Engineer: The target is an Hpt domain-containing protein from Pseudomonadota, possibly just one domain of it. The site spans helices and their connecting loop, and the binder is a nanobody, numbered sequentially rather than by an antibody scheme.

Target: MTREVIALFRTDAVLRLDAIGEAIRSDDAQALSWASHALVGAAGNVGAVAMQSVGMALETHAKTGVVPVNATQQLERLRGYWEKTRAVLDNWL

Starting nanobody: QVQLQESGGGLVQAGGSLRLSCAVSGIAVSSLIMYWYRQAPGKQRELVAIILPSGITFYADSAKGRFTISRDNTKNTVYLQMDNLKPEDTAVYYCNAKRGSANYWGQGTQVTVSS

Computed backbone of the complex, before any changes:
Amino acid sequence: MTREVIALFRTDAVLRLDAIGEAIRSDDAQALSWASHALVGAAGNVGAVAMQSVGMALETHAKTGVVPVNATQQLERLRGYWEKTRAVLDNWL
Amino acid sequence: QVQLQESGGGLVQAGGSLRLSCAVSGIAVSSLIMYWYRQAPGKQRELVAIILPSGITFYADSAKGRFTISRDNTKNTVYLQMDNLKPEDTAVYYCNAKRGSANYWGQGTQVTVSS
């Protein structure tokens, strides 16, 4: 894993978390599915397994056509995992 | 009343470009999640691109690197720039807007790509 990949993930993760929030606020399952998919891909590139797992669950549920009732809670879990992941990656940079 | 009106479709040779427009009236386009869908004959309608109120965009794999969704808030219009068109891009293209439970569709514009 290179410093470039880590720097790209830091920027990309914030973007994807914001997009998930927008999809939830709009009650838009299609947007949530696509935003969650993008987060899963980005998290996988840096081995952020907890983020990947929560993102995959959100994506899977959103593909059924509904925003999960616990989606806001799951976003807060993602943000917490992001903070922990960012701290680890910052030590690498 | 909220209305979406597509334009810019037509016939183009493979490798060519088209720019679709979706004019929105009755609501600020910046407050909406805006979509482009397409439907080829005999196929299900498929999502092509999304633009969020924040300006964040997403694309279908078939569109990545060739299509660009954009928004002009002053003209209250969303665009789909389509480059390096292929015969498989032939479809009716629809713009779609969502806000909460409200769901608005345009009439569609035909894009035909000849080999």

Analyst: The structures and outcomes I describe are computed predictions, plausible but never measured.

Engineer: What do the binder edits I33N in CDR1 and P53V in CDR2 do?

Analyst: The pair is predicted to be helpful and becomes the baseline. The starting design has no reliable placement on the target. Now N33 hydrogen-bonds to target S26 and D28, and the V53 backbone to target E22. Proline lacks a backbone NH to donate, which may matter, but neither edit is isolated.

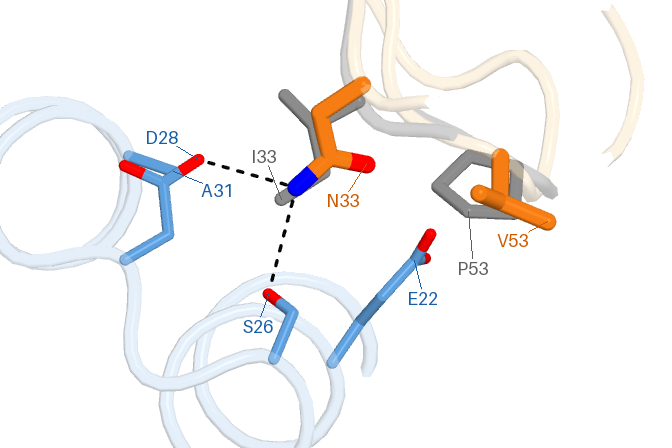
I33N and P53V near target E22, S26 and D28, with old side chains gray, new ones orange and target residues blue. These views use one predicted model apiece and draw its polar contacts as dashes; some don't hold up in repeat predictions, and the text doesn't count them.

Engineer: And F58I in CDR2?

Analyst: It is predicted to boost binding greatly, and is kept. Phenylalanine lies against target R16, A19, W34, A35 and A38, isoleucine only against W34 and A35. Binder N33 loses its bond to target S26, but binder I56 reaches target D18 and binder T57 gains a backbone hydrogen bond to target R16. The benefit may come from CDR2 resettling.

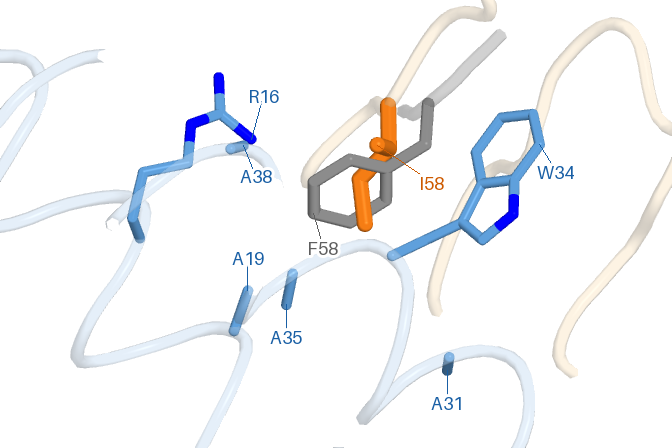
F58I near target R16, A19, W34, A35 and A38.

Engineer: What about K98L in CDR3?

Analyst: That variant is a poorer predicted binder. Lysine grazes target D28 and Q30, leucine only D28, and binder framework residue L47 loses target Q30. Positive charge near the aspartate may be useful.

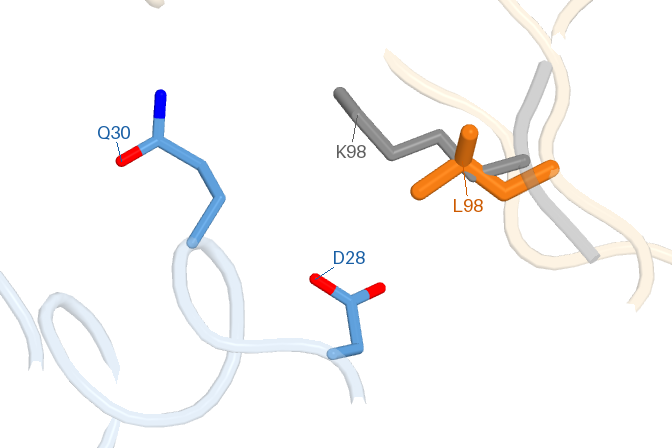
K98L near target D28 and Q30.

Engineer: How does I50A in CDR2 fare?

Analyst: It is predicted to be very harmful. Alanine still meets target W34, but despite some gains elsewhere, binder L47, L52 and V53 lose their respective contacts with target Q30, A19 and E22. Isoleucine's bulk probably keeps those neighbors positioned.

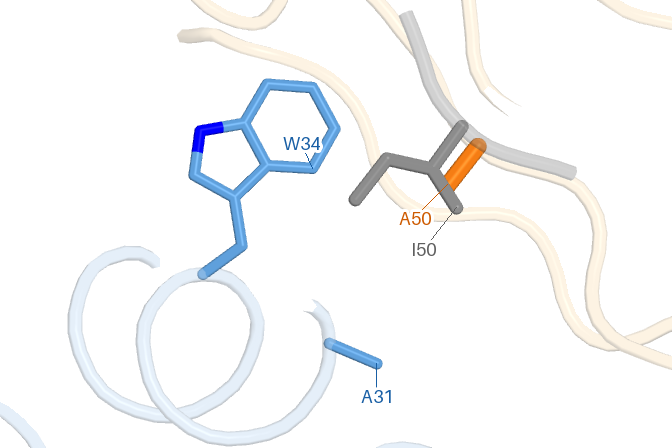
I50A near target A31 and W34.

Engineer: And Y35K in CDR1?

Analyst: This edit is predicted to boost binding and joins the baseline. Tyrosine hydrogen-bonds to target D28 and rests against Q30; lysine forms a salt bridge with D28, a charge pairing that likely explains the gain. Binder N33 regains target S26, and binder I56 and K98 settle against target L15 and D28 respectively, although binder L47 leaves Q30.

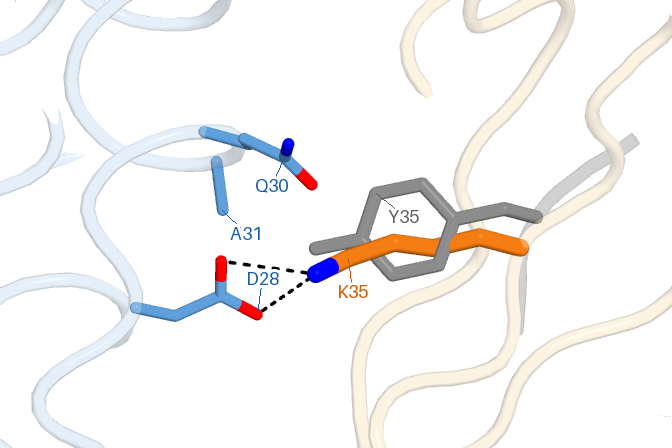
Y35K near target D28, Q30 and A31.

Engineer: What does S54R in CDR2 do?

Analyst: It is predicted to diminish binding. The backbone bond to target E22 survives, but serine's side-chain hydrogen bond gives way to simple packing. Arginine also approaches target R25, which probably repels it.

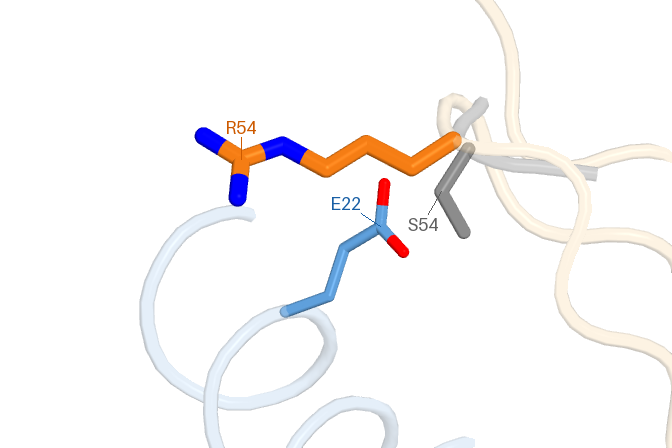
S54R near target E22.

Engineer: And L52D in the same loop?

Analyst: This is a far poorer predicted binder. Leucine nestles against target A19 and E22, whereas the variant has no dependable placement. Aspartate plausibly both removes nonpolar contact and repels E22.

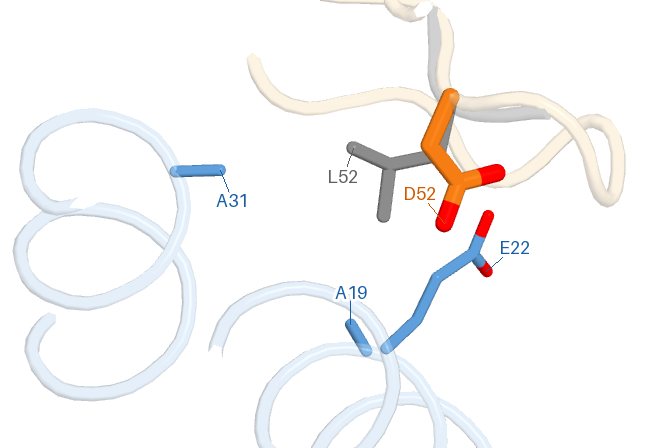
L52D laid onto the earlier design's pose, near target A19, E22 and A31.

Engineer: What about I56L in CDR2 with G100R in CDR3?

Analyst: Together they are predicted to be harmful. Leucine keeps target D18 and A19 but loses L15, while arginine, like glycine, only brushes target S26. This pair alone cannot assign the blame.

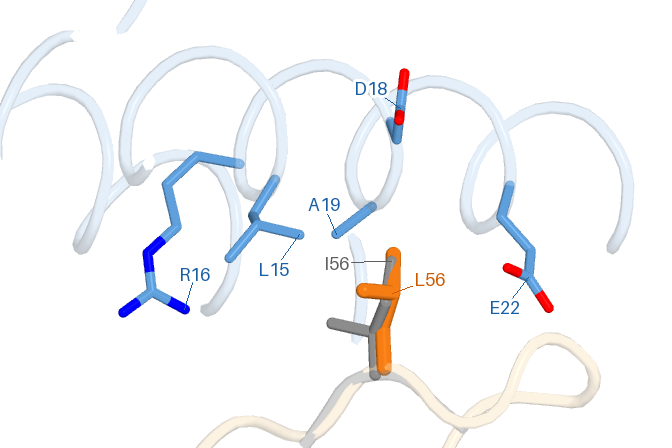
I56L near target L15, D18 and A19.

Engineer: And I56V?

Analyst: Predicted binding diminishes. Where isoleucine covers target L15, D18 and A19, valine merely skims R16 and A19, apparently too short for this patch.

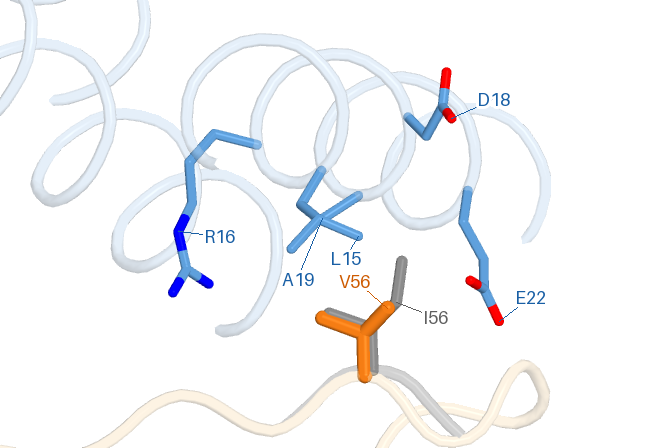
I56V near target L15, R16, D18 and A19.

Engineer: How about I58G with G100L?

Analyst: The combination is predicted to be harmless, with no clear gain, so the baseline stays. Glycine gives up most contact with target W34 and A35, and binder A60 loses W34. Meanwhile L100 leans on target S26 with a backbone-to-backbone hydrogen bond, and binder K98 bonds to the target D27 backbone. Gains and losses may cancel.

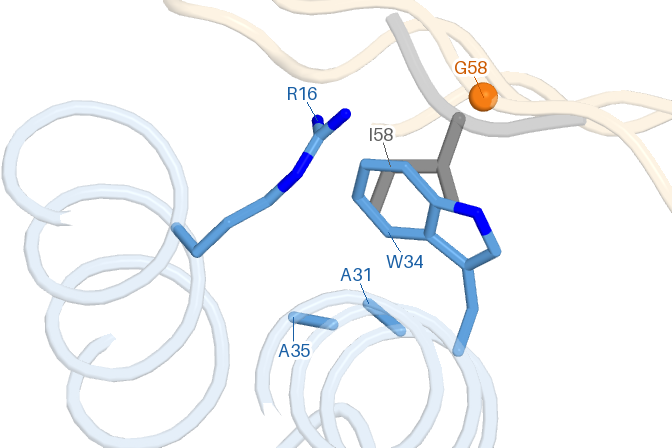
I58G near target W34 and A35.

Engineer: What does I56L do alone?

Analyst: It is predicted to be harmful. Target L15 is again lost while D18 and A19 remain. Since leucine matches isoleucine in size, branching seems to matter.

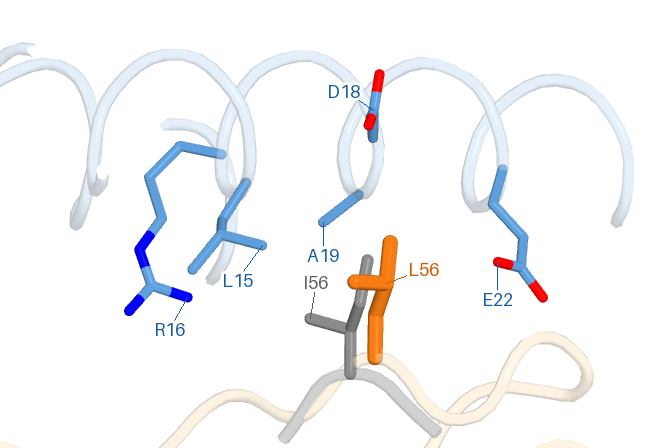
I56L near target L15, D18 and A19.

Engineer: And K35Y with V53R?

Analyst: They make a poorer predicted binder. The salt bridge to target D28 reverts to a hydrogen bond, while R53 preserves the backbone bond to target E22. Binder L47 recovers target Q30, but binder I56 and K98 lose their packing with target L15 and D28. This largely mirrors Y35K, suggesting that losing lysine is costly, though V53R may contribute.

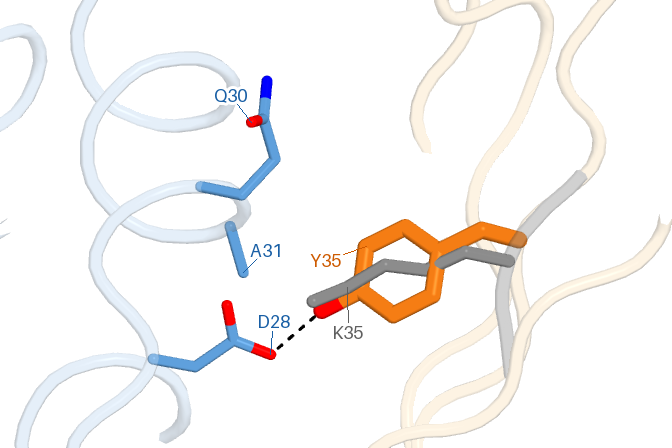
K35Y near target D28, Q30 and A31.

Engineer: What about S54G with I58Y?

Analyst: They are predicted to diminish binding sharply. Glycine retains only the backbone bond to target E22. Tyrosine adds target A19 and A38 to W34 and A35, and binder G100 gains a backbone bond with target S26, but binder I56 loses target D18. Either the missing serine hydroxyl or a poorly accommodated tyrosine hydroxyl could be responsible.

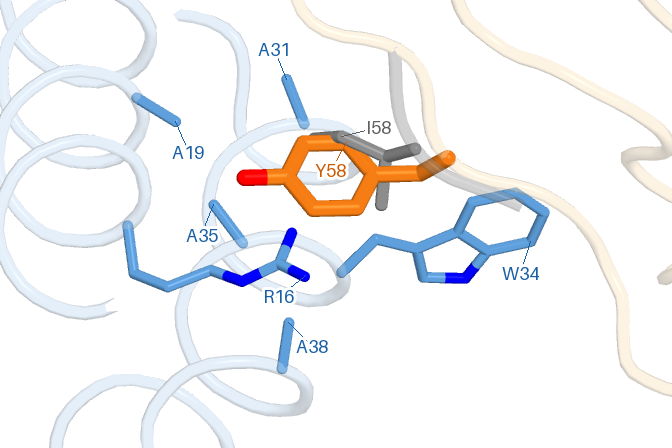
I58Y near target A19, W34, A35 and A38.

Engineer: And T57R in CDR2 with G100K?

Analyst: Predicted binding is about unchanged, and neither is kept. R57 loses threonine's backbone bond to target R16 and just grazes it. K100 replaces glycine's faint touch on target S26 with a hydrogen bond to the target R25 backbone, perhaps compensating.

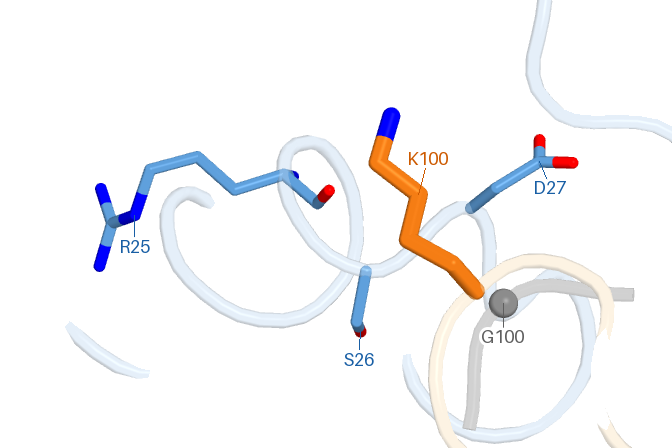
G100K near target R25, S26 and D27.

Engineer: How do I50L and K98N fare?

Analyst: They are predicted to be harmless, leaving the baseline in place. Leucine meets target A31 and W34 as isoleucine does, consistent with a need for bulk. Asparagine only skims target S26 and D28, where lysine presses against D28, so K98 appears dispensable in this pairing.

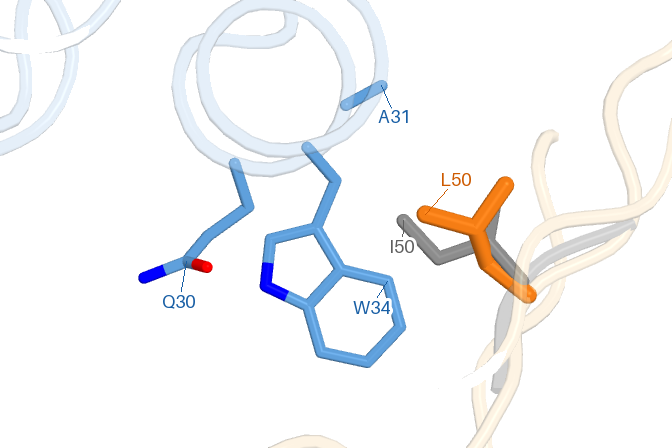
I50L near target Q30, A31 and W34.

Engineer: And L32F in CDR1 with I58F?

Analyst: This variant is a better predicted binder and becomes the baseline. Neither residue at 32 contacts the target steadily. F58 extends beyond target W34 and A35 to R16, A19 and A38. Binder L47 regains target Q30 and binder G100 forms a backbone bond with target S26, while binder I56 loses target D18. Yet removing this same phenylalanine is strongly favored earlier, and the contacts don't explain the reversal. K35 may change the context, or F32 may act indirectly.

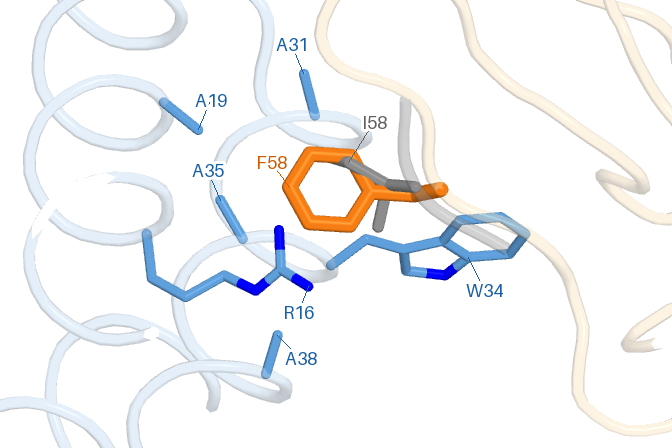
I58F near target R16, A19, W34, A35 and A38.

Engineer: Which design is best overall?

Analyst: That last one, carrying L32F, I33N, Y35K and P53V, with the original F58 restored. It is a far better predicted binder than the start, with a confidently modelled interface.

Final nanobody: QVQLQESGGGLVQAGGSLRLSCAVSGIAVSSFNMKWYRQAPGKQRELVAIILVSGITFYADSAKGRFTISRDNTKNTVYLQMDNLKPEDTAVYYCNAKRGSANYWGQGTQVTVSS

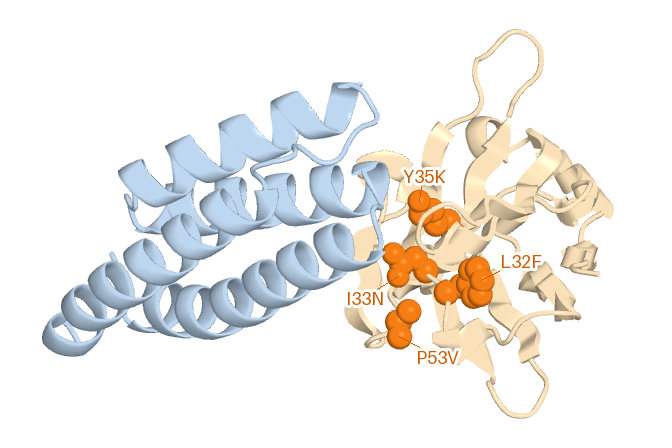
The final complex, target pale blue and binder pale orange, with side chains that differ from the start as orange spheres.

Engineer: So what does this target want from a binder?

Analyst: The predictions favor polar partners for the target's loop: binder N33 bonding to S26 and D28, and binder K35 pairing with D28. Target E22 takes hydrogen bonds from the binder's backbone at 53 and 54 and from the small S54 hydroxyl.

Along the helices, they favor substantial nonpolar binder side chains: isoleucine or probably leucine at 50 against target W34, and L52 and I56 against target A19. Binder position 58 suits isoleucine or phenylalanine depending on context, while 57 and 100 look more tolerant, judging only from paired edits.

On the binder, they disfavor shrinking 50 or 56, leucine at 56 or 98, S54G combined with I58Y, and charges that face their like: aspartate at 52 near target E22, or arginine at 54 near target R25.